The target is ribosome maturation factor RimP from Tumebacillus.

Target sequence: MTMESLDMFEPVSGLEDLVQILETLFADDRVSVRLEMQMERGEAVTELVLAQFNGRLDLCDIVMSELEEEVALEFLFQEMSGPEEAEEPSVVTMPIDPQDTEVDLHEQKVTLESGLFTLTLTRLPKDLA

Starting binder: LKEYNLREREHKGKKYYSSPFPRIDEDGNEVYIEIKRLKGDTLTYKVYTETKDEVIEKEVTEEL

Predicted starting complex, target first:
């Protein structure tokens, strides 16, 4: 029995494969979302948390600038907070550096690192049926 | 005056805004924008400006 994991992606086709994986792994499940950005202050490196919430993945899309020189992943989540107040979706965007992107895939967790950004998506157990 | 190239998009009948790409301001600093919420005609977002010495955070609320 041979098991293979995805270690590398080419710029465009690799992102399309990643989107399919994310949509499959997180279909109709609650997801913990965390987006971080690294900052350098002198010689120190710190992390700034740009977004942290729980929600359901509604859309994952690849977006490009007009000259196709810049690529990003764009996510829509239905944020779950207290009473159901899903008036507007929660938007998370993550710039993608095609030459500095790593993906770590586990059964219930995906960590995507690209450039200065790290996105962590963790599947949450279903508590109610 | 707002010059952040906000993209208005729609998914399943829901409008939303995004600014997916970093940009450069007049001083050469990289600028990142995170959309925090849209309630009615009021848009709230954060602007992160990375200068050589620091990152400046600013929260903005605008009427559309």
């Amino acid at each position: 029995m041979t098991m293979e994991s995805l270690d590398m992606f080419e710029p465009v086709s690799g992102l399309e494969d990643l989107v399919q994986i994310l949509e499959t792994l997180f279909a109709d499940d609650r997801v913990s979302v965390r987006l971080e950005m690294q900052m350098e202050r002198g010689e120190a490196v710190t992390e700034l948390v740009l977004a942290q919430f729980n929600g359901r993945l509604d859309l994952c899309d690849i977006v490009m600038s007009e000259l196709e020189e810049e690529v990003a992943l764009e996510f829509l989540f239905q944020e779950m907070s207290g009473p159901e107040e899903a008036e507007e979706p929660s938007v998370v965007t993550m710039p993608i550096d095609p030459q500095d992107t790593e993906v770590d895939l586990h059964e219930q967790k995906v960590t995507l690192e690209s450039g200065l950004f790290t996105l962590t998506l963790t599947r949450l157990p279903k508590d109610l049926a | 005056l707002k010059e952040y190239n906000l993209r208005e998009r729609e998914h399943k009948g829901k409008k939303y805004y995004s600014s997916p790409f970093p940009r450069i301001d007049e001083d050469g600093n990289e600028v990142y924008i995170e959309i925090k919420r849209l309630k009615g005609d009021t848009l709230t977002y954060k602007v992160y400006t990375e200068t050589k010495d620091e990152v400046i955070e600013k929260e903005v609320t605008e009427e559309l």

All structures and effects on binding described here are computed predictions, not measurements.

## Variant 1

In the starting binder, our first template, proline 20 changes to alanine and glutamate 57 to tyrosine. Loop residue Pro20 rests on target Val63 and Thr93, while Glu57 grazes target Leu48. The variant scores below the template and has no reliable placement. Losing proline's rigidity may loosen the loop, but either replacement could be responsible.

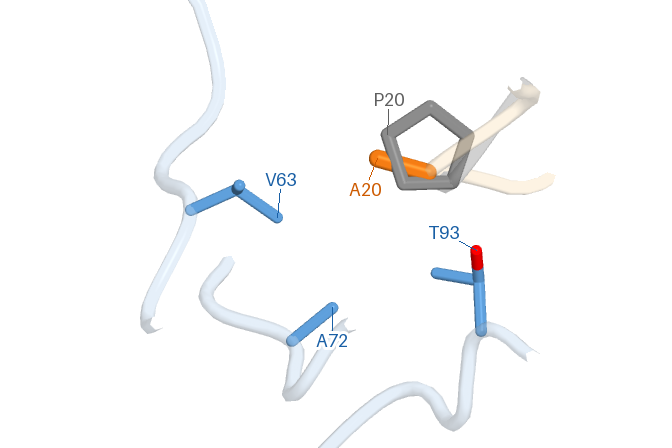
Proline 20 (gray, old) to alanine (orange, new), with target Val63, Ala72 and Thr93 (blue). Each close-up shows one of several predicted models, with close polar atoms joined by dashes; the description keeps to bonds found in a majority of the models.

## Variant 2

Lysine 14, which brushes target Gln78 from the binder's second strand, changes to threonine. Computed binding is essentially unchanged, and the template stays. Thr14 lies against target Pro89, while binder Lys12 loses its salt bridge to target Asp58, possibly an even trade.

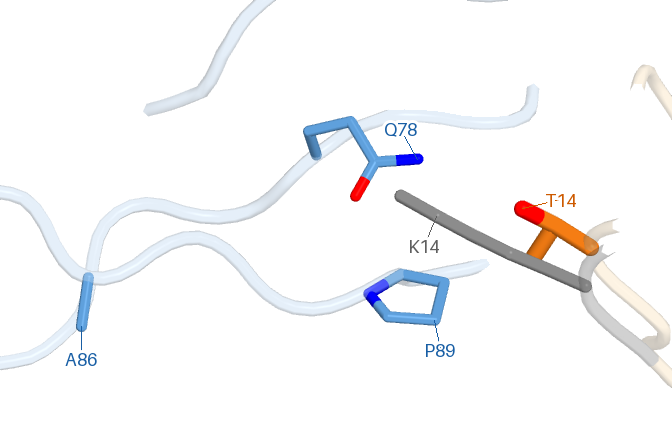
Lysine 14 to threonine, with target Gln78, Ala86 and Pro89.

## Variant 3

Two strand residues change: tyrosine 16 to phenylalanine and tyrosine 48 to methionine. Tyr16 hydrogen-bonds to target Glu74 and touches Leu76 and Val91; Tyr48 covers target Leu48 and Leu50. The pair is predicted to diminish binding. No dependable complex emerges, so the cost could lie in the missing hydroxyl at 16, the missing tyrosine at 48, or both.

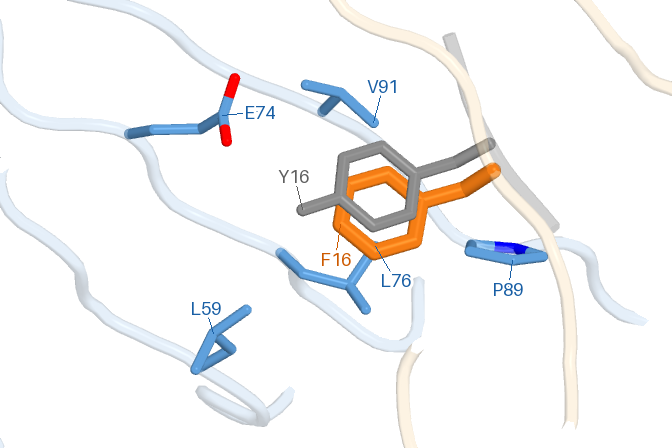
Tyrosine 16 to phenylalanine, with target Glu74, Leu76 and Val91.

## Variant 4

Lysine 15 changes to serine and phenylalanine 21 to glutamine. Lys15 has no lasting target contact, whereas loop residue Phe21 nestles among target Val63, Met64, Ser65, Glu70, Val71 and Ala72. Computed binding goes down sharply, and the binder's position becomes uncertain. Polar glutamine probably cannot stand in for the broad ring, although its effect is not isolated.

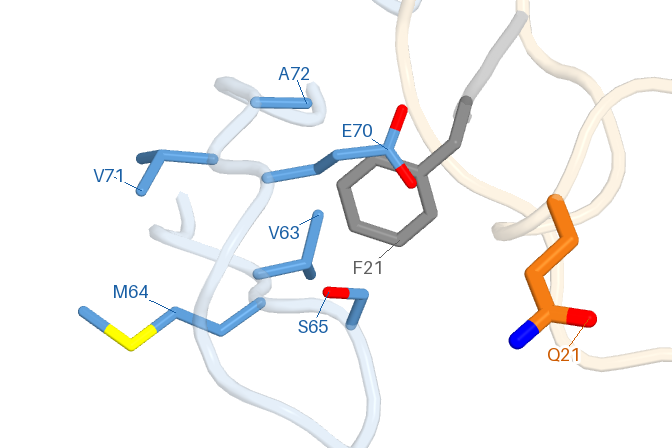
Phenylalanine 21 to glutamine, with target Val63 to Ser65 and Glu70 to Ala72.

## Variant 5

Both replacements fall in loops: glycine 40 to aspartate and glutamate 54 to aspartate. Gly40 has no regular partner, and Glu54 only skims target Arg41. The variant scores about level with the template and is not kept. Contacts at both positions stay as they were, suggesting that these sites are peripheral.

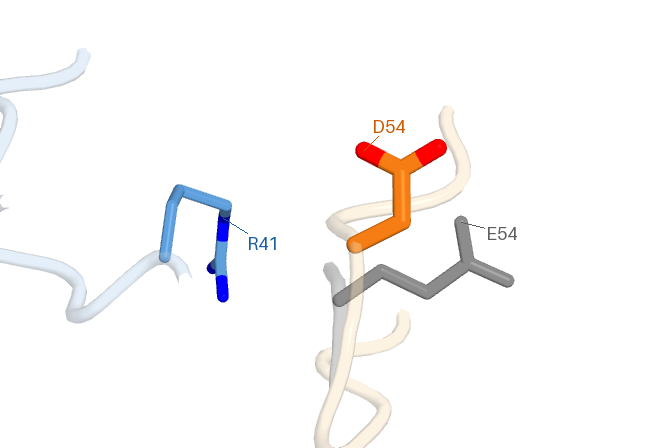
Glutamate 54 to aspartate, with target Arg41.

## Variant 6

Arginine 9 changes to tryptophan and phenylalanine 21 to tyrosine. Arg9, on the first strand, forms salt bridges with target Asp61 and Glu74; Phe21 occupies the patch around target Met64 and Val71. The result is a predicted gain, and this becomes the template.

Trp9 lies against target Leu59, Glu74, Leu76 and Val91. Tyr21 keeps most of the ring contacts and adds hydrogen bonds to the backbone of target Met64 and Ser65. Target Glu74 gains a salt bridge with binder Arg7 and loses its hydrogen bond with binder Tyr16. Broader nonpolar contact and the new hydroxyl may both contribute.

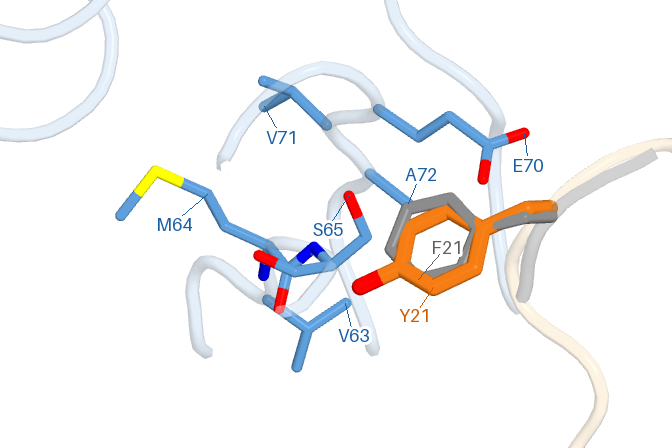
Phenylalanine 21 to tyrosine, with target Met64, Ser65 and Val71.

## Variant 7

Tryptophan 9 changes to valine and tyrosine 32 to isoleucine. Trp9 makes the contacts just described, and Tyr32, on the fourth strand, meets target Phe117. The variant scores far below the template, with no trustworthy arrangement of the chains. Both new residues are hydrophobic, but one or both may lack an aromatic ring's reach.

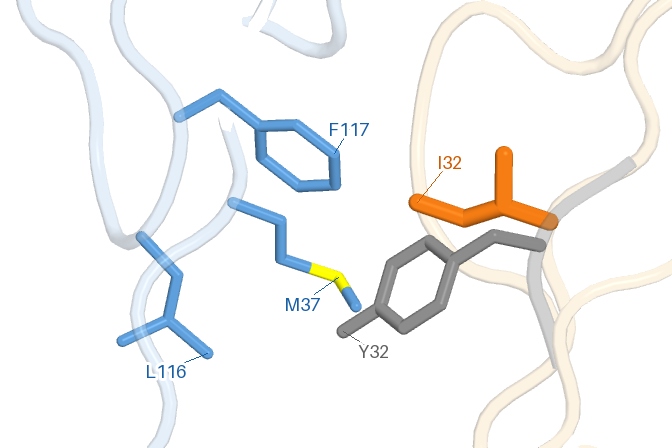
Tyrosine 32 to isoleucine, with target Met37, Leu116 and Phe117.

## Variant 8

Isoleucine 35, a loop residue without a consistent partner, changes to asparagine, and glutamate 50, which grazes target Met39 from the sixth strand, to aspartate. Computed binding goes up, and both enter the template.

Asp50 forms a salt bridge with target Arg41, and Asn35 lightly touches target Leu50, Ala51, Ser90 and Val91. Binder Glu34 gains contact with target Leu35 and hydrogen bonds to Thr93, though binder Trp9 leaves target Leu76. The charge pair, a better-seated loop, or both may explain the gain.

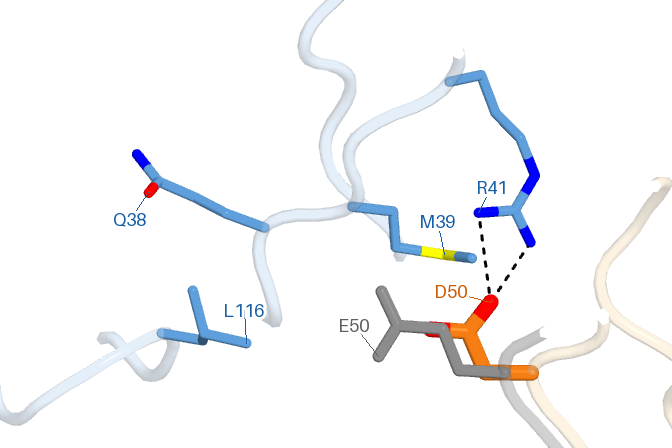
Glutamate 50 to aspartate, with target Met39 and Arg41.

## Variant 9

Tyrosine 48, lying over target Leu48 and Leu50, changes to phenylalanine. A large predicted loss follows. Phe48 touches the same leucines, while binder Trp9 loses a hydrogen bond to target Glu74. The hydroxyl appears to matter, but the local contacts do not explain why.

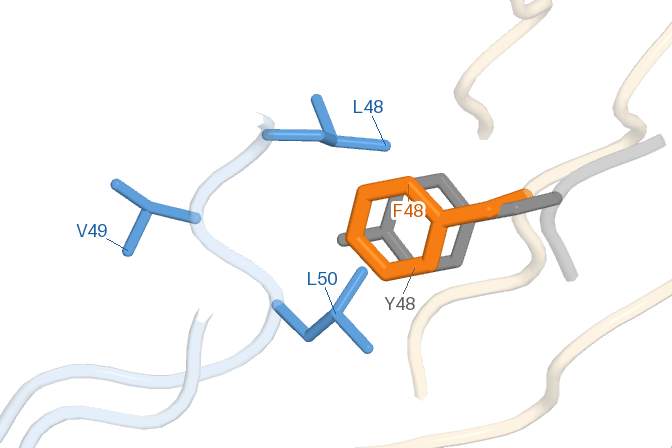
Tyrosine 48 to phenylalanine, with target Leu48, Val49 and Leu50.

## Variant 10

Arginine 37, which forms a salt bridge from the fifth strand to target Glu79, changes to valine. This is predicted to diminish binding greatly, and the binder finds no convincing position. Short, uncharged valine cannot pair with glutamate, a likely cause.

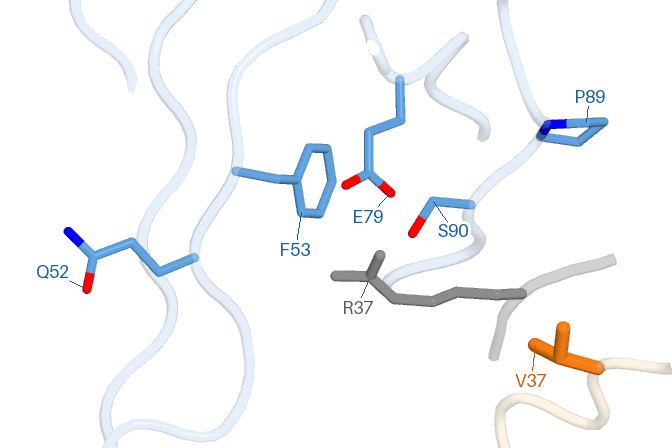
Arginine 37 to valine, with target Phe53, Glu79 and Pro89.

## Variant 11

Histidine 11 changes to aspartate, and arginine 37, the partner of target Glu79, to tyrosine. First-strand His11 hydrogen-bonds to target Asp58 and touches Leu59 and Leu76. Computed binding goes down steeply, leaving the new contacts uncertain. Aspartate may repel target Asp58, and tyrosine, like valine, lacks arginine's charge.

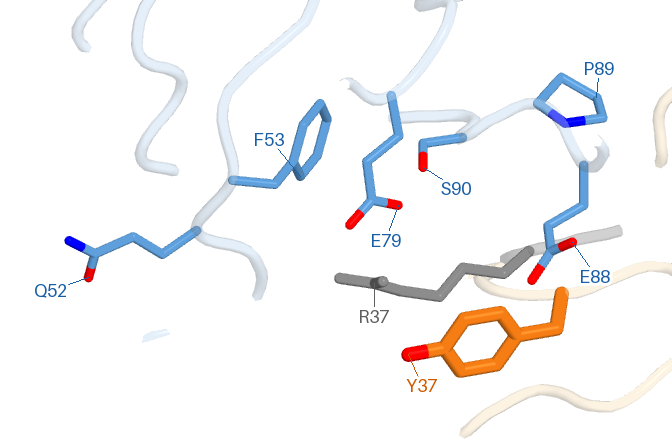
Arginine 37 to tyrosine, with target Phe53, Glu79 and Glu88.

## Variant 12

Tyrosine 21 changes to phenylalanine and glutamate 54 to isoleucine. Tyr21 hydrogen-bonds to the backbone of target Met64 and Ser65; Glu54 brushes target Arg41. The variant scores far below the template and cannot be placed reliably. Losing the hydroxyl is a plausible cause, but the starting binder docks with Phe21, so Ile54 may share the responsibility.

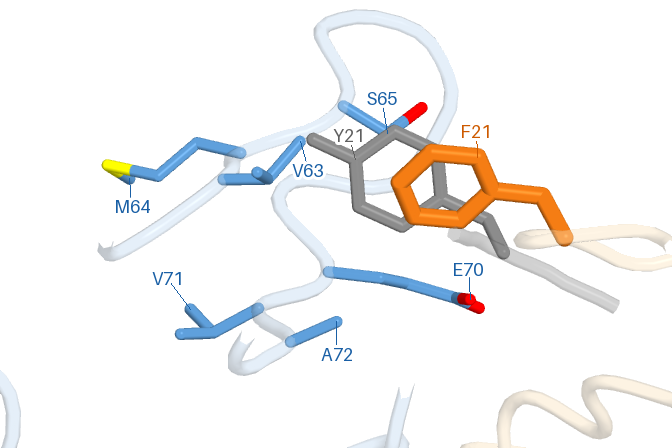
Tyrosine 21 to phenylalanine, with target Met64, Ser65 and Val71.

## Variant 13

Arginine 7, the first-strand salt-bridge partner of target Glu74, changes to lysine. The outcome is a predicted loss. Lys7 makes no lasting contact, and binder Trp9 lets go of target Leu59 and Glu74. New hydrogen bonds from binder Asn35 to target Ser90 and Val91 do not make up for it. Charge alone seems insufficient; arginine's longer reach and forked tip probably count.

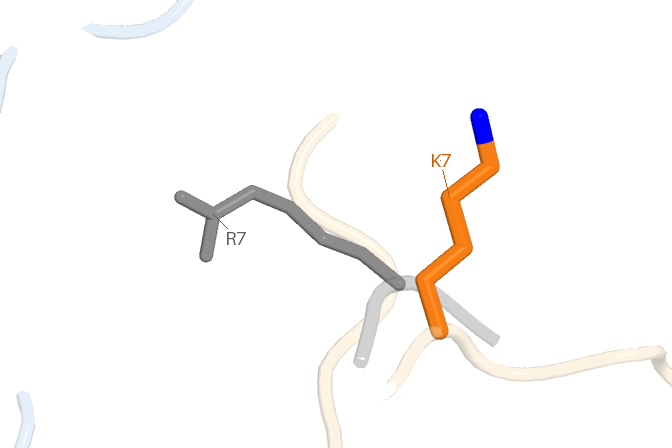
Arginine 7 to lysine, with no target residue near enough to draw.

## Variant 14

Tyrosine 21, bonded to the target backbone, changes to methionine, and threonine 51, a loop residue skimming target Arg41, to asparagine. Together they are predicted to diminish binding severely. Met21 touches the same patch without the hydrogen bonds, Asn51 has no stable partner, and contacts shift elsewhere, with binder Pro20 leaving target Val63. Merely filling the site at 21 may not suffice, though the two effects cannot be separated.

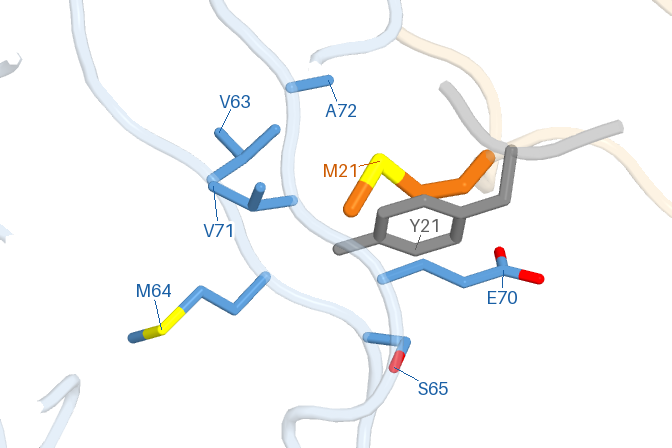
Tyrosine 21 to methionine, with target Val63, Met64 and Ser65.

## Variant 15

Arginine 7 changes to tyrosine and proline 20 to leucine. Arg7 pairs with target Glu74, and Pro20 sits on target Val63 and Thr93. The predicted loss is large, with no well-defined complex. A broken salt bridge or a more flexible loop would each fit the earlier variants at these positions.

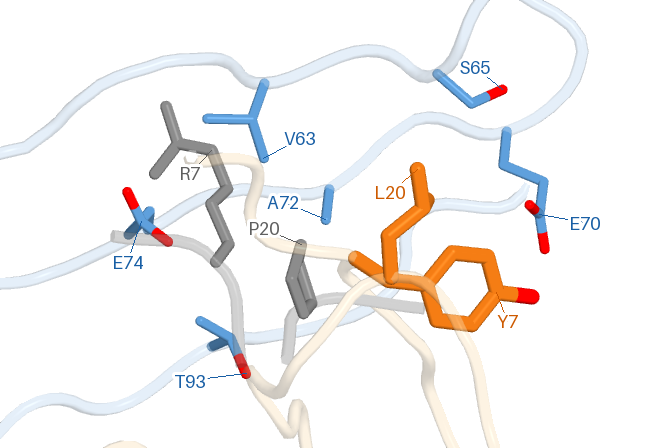
Proline 20 to leucine and arginine 7 to tyrosine, with target Val63, Glu74 and Thr93.

## Variant 16

Lysine 36 changes to methionine. On the fifth strand, Lys36 touches target Val91, shares a backbone hydrogen bond with it, and also hydrogen-bonds to target Thr93. The replacement is predicted to boost binding and joins the template.

Met36 keeps both Val91 interactions but loses the Thr93 bond, and binder Tyr16 leaves target Val91. An uncharged side chain may be easier to bury beside valine, but the contacts alone do not explain the gain.

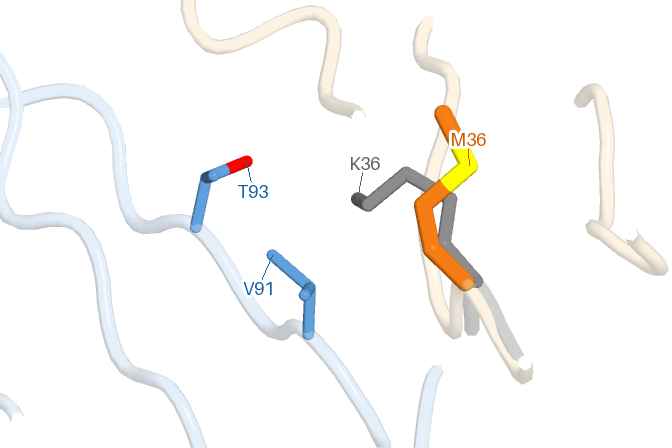
Lysine 36 to methionine, with target Val91 and Thr93.

## What RimP wants from a binder

Variant 16 is the best design and scores far above the start in predicted binding. It carries the new residues Trp9, Tyr21, Asn35, Met36 and Asp50.

Final binder: LKEYNLREWEHKGKKYYSSPYPRIDEDGNEVYIENMRLKGDTLTYKVYTDTKDEVIEKEVTEEL

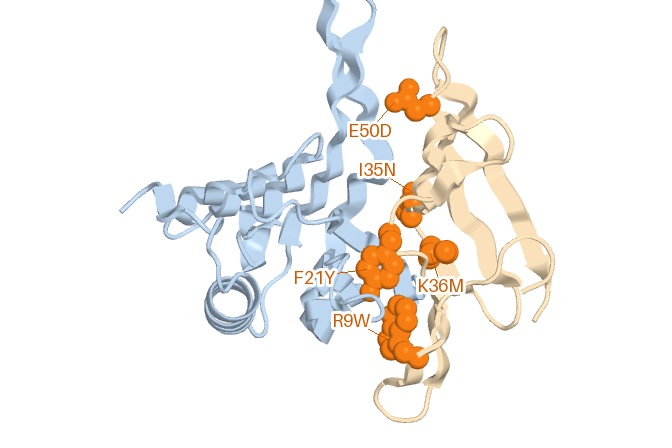
The final complex, with the target pale blue, the binder pale orange and the replaced side chains as orange spheres.

The predictions favor aromatic binder residues on the target's nonpolar patches: Trp9 by Val91, Tyr16 by Leu76, Tyr32 by Phe117, and Tyr48 over Leu48 and Leu50. Beside binder Pro20, they favor Tyr21, which both packs and hydrogen-bonds to the target backbone. Binder Met36 and Leu38 pair with the backbone of target Val91 and Pro89, with methionine preferred over lysine at 36.

Favored polar pairings link binder Arg7, His11 and Asp50 to target Glu74, Asp58 and Arg41, respectively. Binder Arg37 is also favored, although its bridge to target Glu79 is not among the final contacts.

Single replacements support Arg7, Met36, Arg37 and Tyr48; the other preferences rest on paired replacements or contacts. The predictions argue against shrinking the aromatics, removing tyrosine hydroxyls, placing an acid beside target Asp58, or giving up binder Arg7 or Arg37. Even conservative replacements can carry a predicted cost.